# Shaping a nanobody against FliT

An aspartate stands out among the alanines and leucines of the first helix of FliT, a bacterial flagellar protein. This helix and a nearby helical stretch form the site for our nanobody.

Target sequence: MASGAKLLALYDAILAISQQMREHAQADEWDALVDKELERRQLVAALRTELEIAPSPLNPAEQTQSETTIKAILSLDEETRKLAERWMGELGEKLGSIKTSRRLQNTYLAP

Starting nanobody: QVQLQESGGGLVQAGGSLRLSCAASGNTFRILVMGWYRQAPGKEREFVAAITFSGKPYYADSVKGRFTISRDNAKNTVYLQMNSLKPEDTAVYYCASIDLGYWGQGTQVTVSS

Folding the sequences together gives this model.
Amino acid sequence: MASGAKLLALYDAILAISQQMREHAQADEWDALVDKELERRQLVAALRTELEIAPSPLNPAEQTQSETTIKAILSLDEETRKLAERWMGELGEKLGSIKTSRRLQNTYLAP
Amino acid sequence: QVQLQESGGGLVQAGGSLRLSCAASGNTFRILVMGWYRQAPGKEREFVAAITFSGKPYYADSVKGRFTISRDNAKNTVYLQMNSLKPEDTAVYYCASIDLGYWGQGTQVTVSS
Repeated sequence: MASGAKLLALYDAILAISQQMREHAQADEWDALVDKELERRQLVAALRTELEIAPSPLNPAEQTQSETTIKAILSLDEETRKLAERWMGELGEKLGSIKTSRRLQNTYLAP
Repeated sequence: QVQLQESGGGLVQAGGSLRLSCAASGNTFRILVMGWYRQAPGKEREFVAAITFSGKPYYADSVKGRFTISRDNAKNTVYLQMNSLKPEDTAVYYCASIDLGYWGQGTQVTVSS
């Protein structure tokens, strides 16, 4: 259905941001990762609003595509989280990058 | 705050073309998904097209193959190229920031037979 294209665009944008976050984590670019998480939160909020307005907008093919995209996002998020937690552990003992560690903890790693 | 301004609407014969523009201004740094909607008289507003920050386009079935959405991030501008226009494409066309919920004022497109 034509109404599903908007949701797929939002899911795709979230996936693209999640890929960028994984790349930042792999390159030890933690301030950039935090900035991307803020952008991802903006997209997630828009997605929630759309789901409230149009509760069943996806046809079966679009539903399958969305499920694949969501699984990819979750997989990327798990990998990014592991990298962030490892970095936090390794640097905690050296007191380096205290400002970045606090931003990461307060934004991305917060419960 | 984001302000969206459409331009490029007008009167065109069936089979013709128009190009709509939408300029975004204000704090546009975070606009990640832009789109177009339209509303014909007596009908509800309907989705036409969207484009993500990475340039991937999405279209309603009714316009697929005839309309092309594009984006110039340096100018914070989104375009809708409308080809092979039909009388049923007659509507007020609205630009929108889909992720932030801002709307333009609309531009009239009228396709005569």

Every structure here is computed, and each change in binding is a prediction rather than a measurement. Numbering runs sequentially along each chain, not by an antibody scheme. Each variant is built on the running best and compared with it.

## 1. D99→S

D99→S, in the binder's CDR3, is expected to reduce affinity sharply. The aspartate hydrogen-bonds to target Q42, whereas the serine variant has no reliable pose. A shorter, uncharged side chain may be unable to sustain that bond.

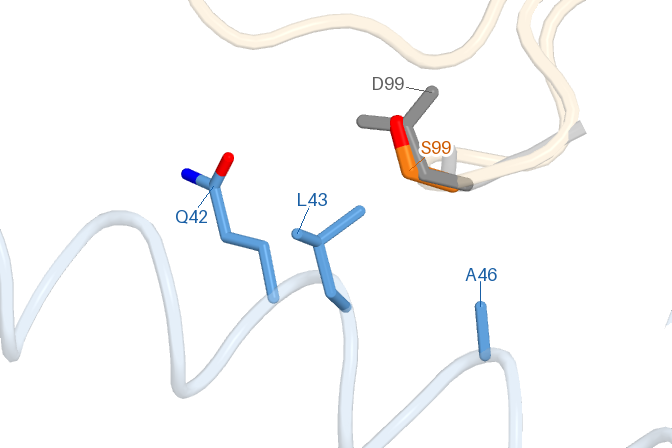
D99→S beside target Q42, L43 and A46, with the old side chain gray, the new one orange and target residues blue. Throughout, dashed lines are the polar contacts of just the one model drawn; the text goes by what most predictions agree on, which may be fewer bonds.

## 2. L32→E and A50→P

Together, L32→E in CDR1 and A50→P in CDR2 are far inferior by the score. L32 rests against target E39 and L43, while A50 grazes target A9. The variant cannot be placed with confidence. Glutamate could repel E39 and proline could distort the backbone, but the effects cannot be separated.

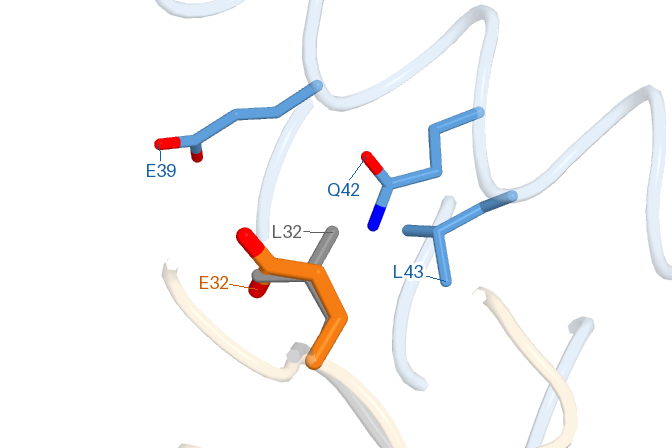
L32→E overlaid on the earlier pose, with target E39, Q42 and L43.

## 3. R30→L and I98→S

Predicted affinity falls steeply with R30→L in CDR1 and I98→S in CDR3. Beforehand, the backbone of R30 bonds to target Q42, and I98 lies against target K6 and L10. Afterwards, no dependable pose emerges. Serine gives up nonpolar surface and leucine gives up a charge, and either could matter.

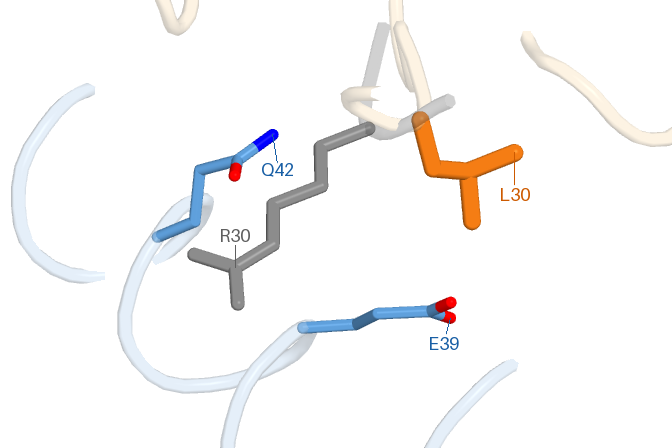
R30→L overlaid on the earlier pose, with target E39 and Q42.

## 4. S54→N

The CDR2 substitution S54→N is superior by the score and becomes the running best. Serine brushes target D12, and asparagine instead brushes target A16. Such marginal contacts do not explain the gain.

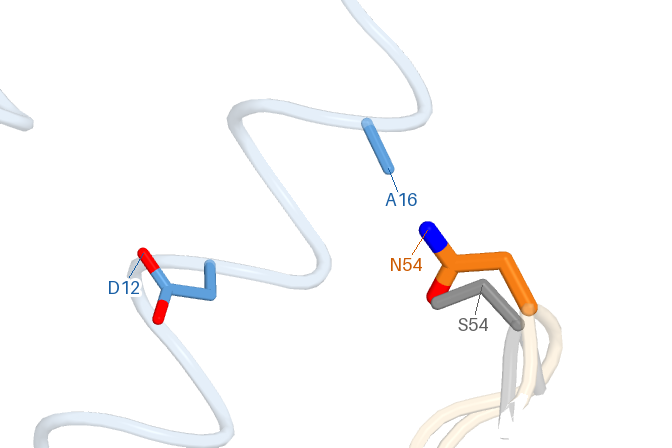
S54→N with target D12 and A16.

## 5. K56→N and I98→F

Pairing K56→N in CDR2 with I98→F is expected to enhance affinity, and both carry forward. K56 lies against target D12 and forms a salt bridge with it; asparagine makes a hydrogen bond instead, and binder T52 now also contacts D12. F98 keeps the contact with target K6 but not L10. Its ring may suit the lysine's long hydrocarbon stem, though neither substitution can take sole credit.

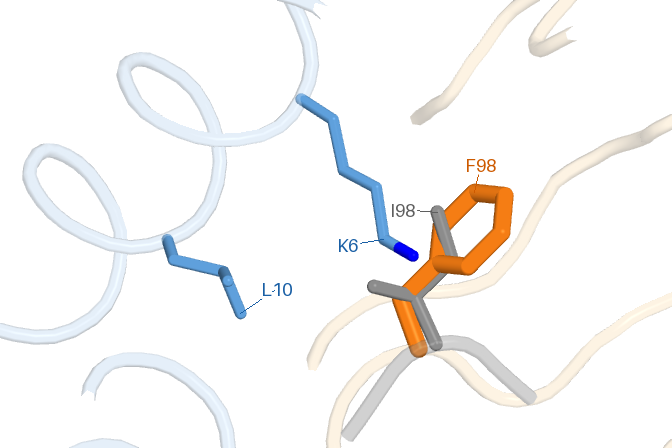
I98→F with target K6 and L10.

## 6. Y58→D

With Y58→D in CDR2, the variant is far inferior by the score. The tyrosine covers target A5, L8, A9 and D12, and hydrogen-bonds to D12. With aspartate, the pose is uncertain. Losing the ring and bringing a negative charge near D12 are both plausible costs.

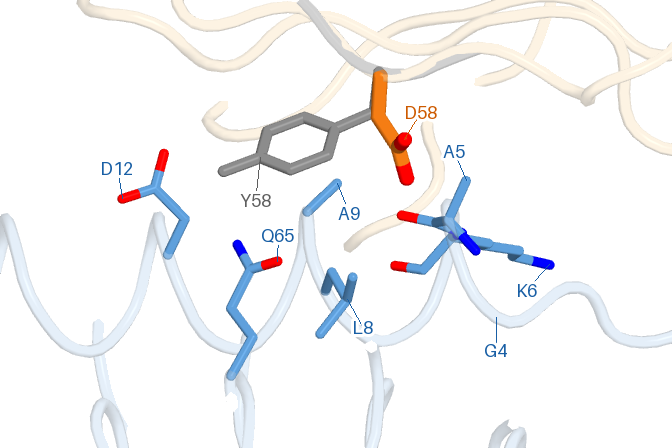
Y58→D overlaid on the earlier pose, with target G4, A5, K6, L8, A9, D12 and Q65.

## 7. R30→G and F98→I

Combining R30→G with the reversion F98→I is expected to reduce affinity. In the running best, R30 forms a salt bridge with target E39, despite lying near the positive target K36. Glycine offers only a backbone hydrogen bond to target Q42. Either residue at binder position 98 contacts target K6, so the lost bridge is a candidate cause, though the smaller isoleucine may contribute.

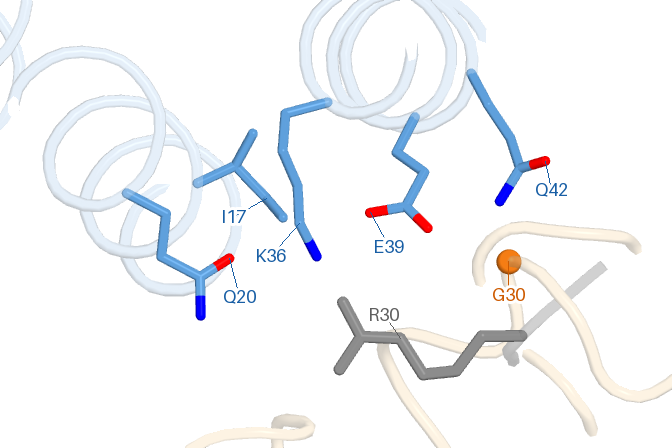
R30→G with target I17, Q20, K36, E39 and Q42.

## 8. F29→K

F29→K in CDR1 is expected to enhance affinity and joins the running best. Phenylalanine has no consistent target contact, and lysine only skims target Q42. Neighbouring binder R30, however, regains its backbone bond to Q42. The benefit may therefore be indirect, through the way the loop sits.

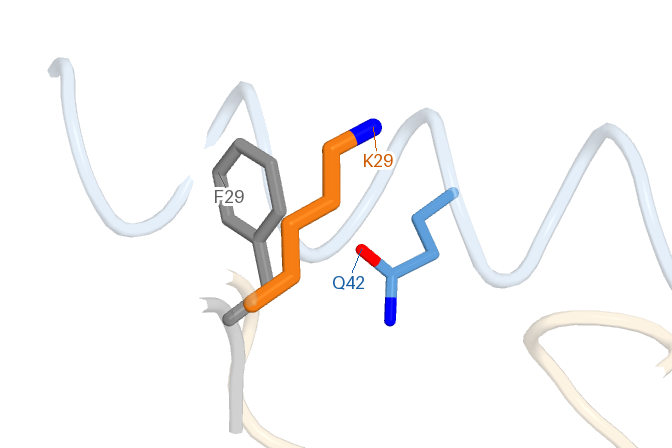
F29→K with target Q42.

## 9. L100→N

L100→N in CDR3 is about level by the score, so leucine stays. Its packing against target Q42 dwindles to a faint touch with asparagine. Binder R30 trades its backbone bond to Q42 for a hydrogen bond to target Q20, and binder L32 gains contact with target I17. These shifts may offset one another.

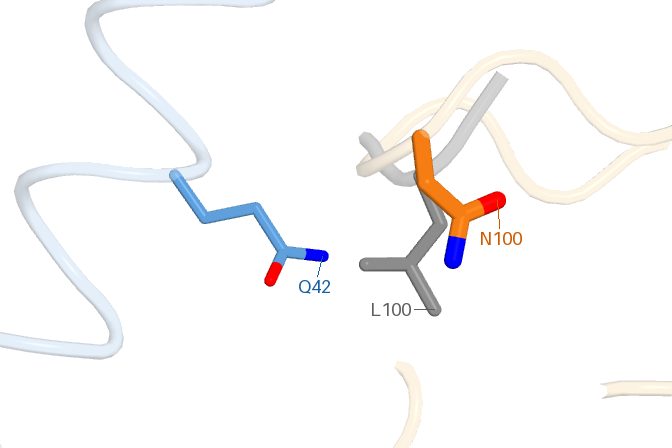
L100→N with target Q42.

## 10. Y58→W

A large drop in predicted affinity follows Y58→W. Tryptophan leaves the tyrosine's patch around target A9 and D12, instead contacting target R48 and E52 and hydrogen-bonding to E52. Binder R30 and D99 both lose their bonds to target Q42. This suggests that the bulkier ring fits the original site poorly and the nanobody settles elsewhere.

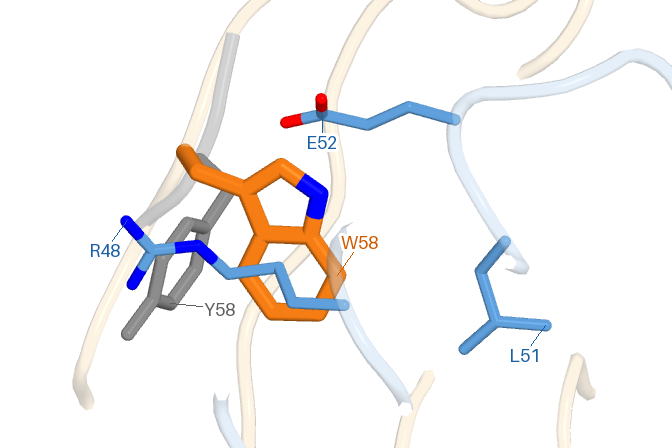
Y58→W with the old binder overlaid on the new pose, showing target R48, L51 and E52.

## 11. R30→D and A50→M

The variant carrying R30→D and A50→M is inferior by the score, by a wide margin. R30 pairs with target E39 and A50 just reaches target A9, but the new complex has no trustworthy pose. Aspartate could turn attraction to E39 into repulsion, while methionine could crowd the helix. Neither is tested alone.

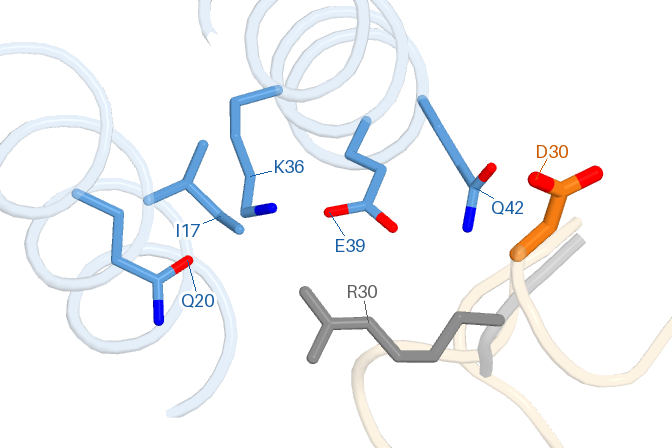
R30→D overlaid on the earlier pose, with target I17, Q20, K36, E39 and Q42.

## 12. V33→Q

V33→Q in CDR1 is expected to reduce affinity greatly. Valine makes a nonpolar contact with target L10, and with glutamine the binder finds no convincing placement. A longer, polar side chain probably fits badly against this leucine.

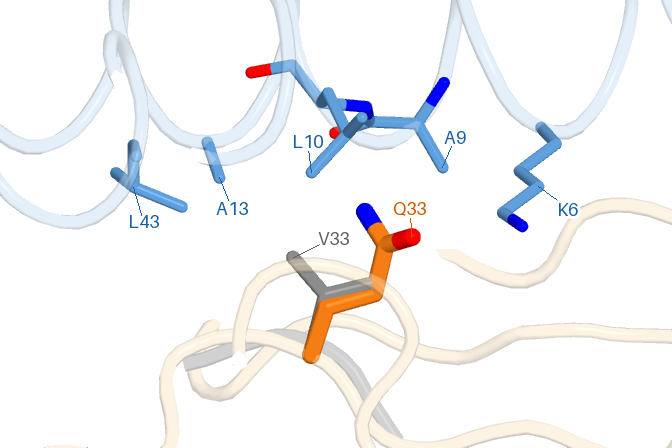
V33→Q overlaid on the earlier pose, with target K6, A9, L10, A13 and L43.

## 13. K29→S and T52→I

K29→S together with T52→I in CDR2 proves far inferior by the score. Serine loses the lysine's light touch on target Q42, while isoleucine extends the threonine's contact with target A9 to A13. The pose shifts, separating binder R30 from target E39, V33 from target L10, and N56 from its hydrogen bond to target D12. Extra local packing can accompany wider losses, although which substitution drives them is unresolved.

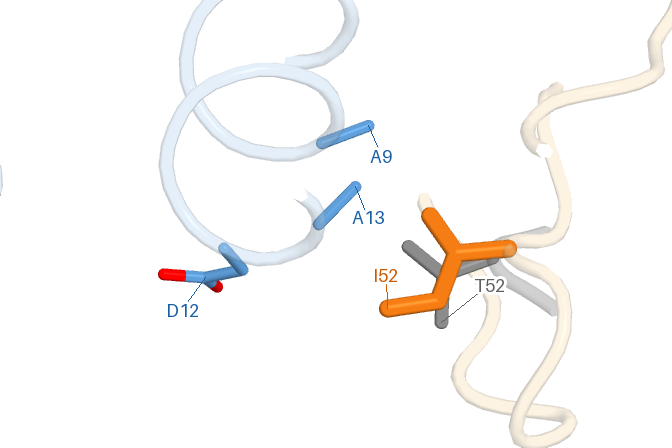
T52→I with target A9, D12 and A13.

## 14. Y58→V

Y58→V is expected to reduce affinity markedly. The tyrosine's spread from target A5 to D12 gives way to an undetermined pose. Valine is nonpolar, but has neither the reach nor the hydroxyl. Taken with aspartate and tryptophan, it suggests that this position needs tyrosine's particular shape and hydrogen bonding.

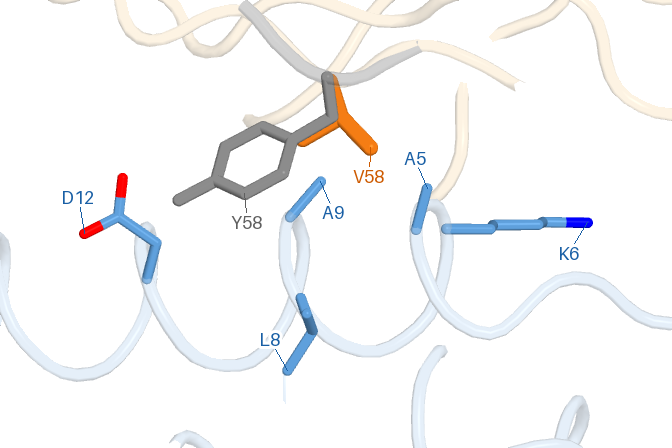
Y58→V overlaid on the earlier pose, with target A5, K6, L8, A9 and D12.

## 15. R30→K and F53→V

Introducing R30→K and, in CDR2, F53→V gives a variant far inferior by the score. Lysine keeps the backbone bond to target Q42 and stays near the like-charged target K36, but lacks the bridge to E39. F53 spans target A13, A16, I17 and Q20, whereas valine makes no lasting contact. Binder N54 now leans on A16. The lost ring and the lost bridge may both count.

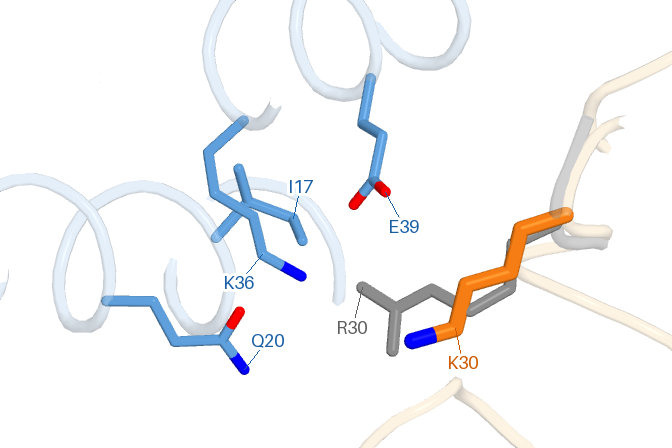
R30→K with target I17, Q20, K36 and E39.

## 16. R30→S

On its own, R30→S is expected to reduce affinity. Serine preserves the backbone bond to target Q42 but loses both the E39 salt bridge and the proximity to K36. Binder D99 gains contact with target L43, while binder V33 leaves target L10. Arginine's bridge thus seems worth the nearby like charge, consistent with the glycine and lysine variants.

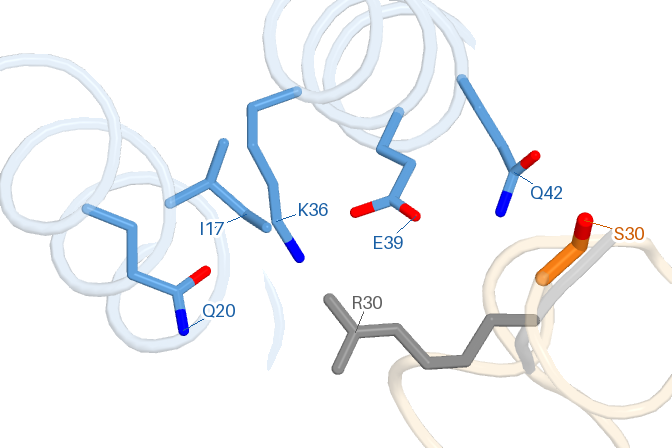
R30→S with target I17, Q20, K36, E39 and Q42.

## What FliT asks of a binder

The overall best is variant 8, carrying F29→K, S54→N, K56→N and I98→F. It is far superior to the start by the score, and its interface is predicted with moderate confidence.

Final nanobody: QVQLQESGGGLVQAGGSLRLSCAASGNTKRILVMGWYRQAPGKEREFVAAITFNGNPYYADSVKGRFTISRDNAKNTVYLQMNSLKPEDTAVYYCASFDLGYWGQGTQVTVSS

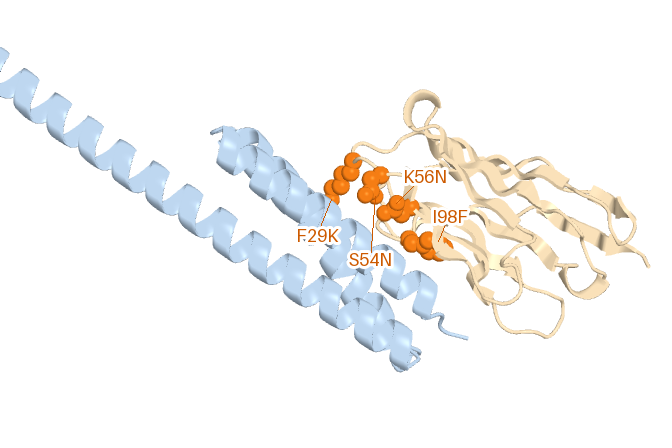
The final complex, with the target pale blue, the binder pale orange and side chains that differ from the start as orange spheres.

Along the target's first helix, the predictions favor well-fitted rings and compact side chains. The clearest preferences are binder Y58, covering target A5, L8 and A9 while bonding to D12, and binder V33 against target L10. Binder F53 covers target A13 to Q20, T52 meets A9, and F98 and framework F47 contact K6, though none is tested alone. Target D12 accepts a neutral partner in binder N56.

On the other helical stretch, the predictions favor binder R30 for target E39 and binder D99 for target Q42, with L32 resting on target E39 and L43. At the edges, lysine at binder position 29 and asparagine at 54 help despite little direct contact, and position 100 tolerates leucine or asparagine.

The predictions argue against replacing Y58 with a smaller or bulkier residue, putting glutamine at 33, or shortening D99 or R30 to serine. Acidic residues facing target D12 or E39 also look unfavorable, although the evidence at E39 comes only from paired substitutions.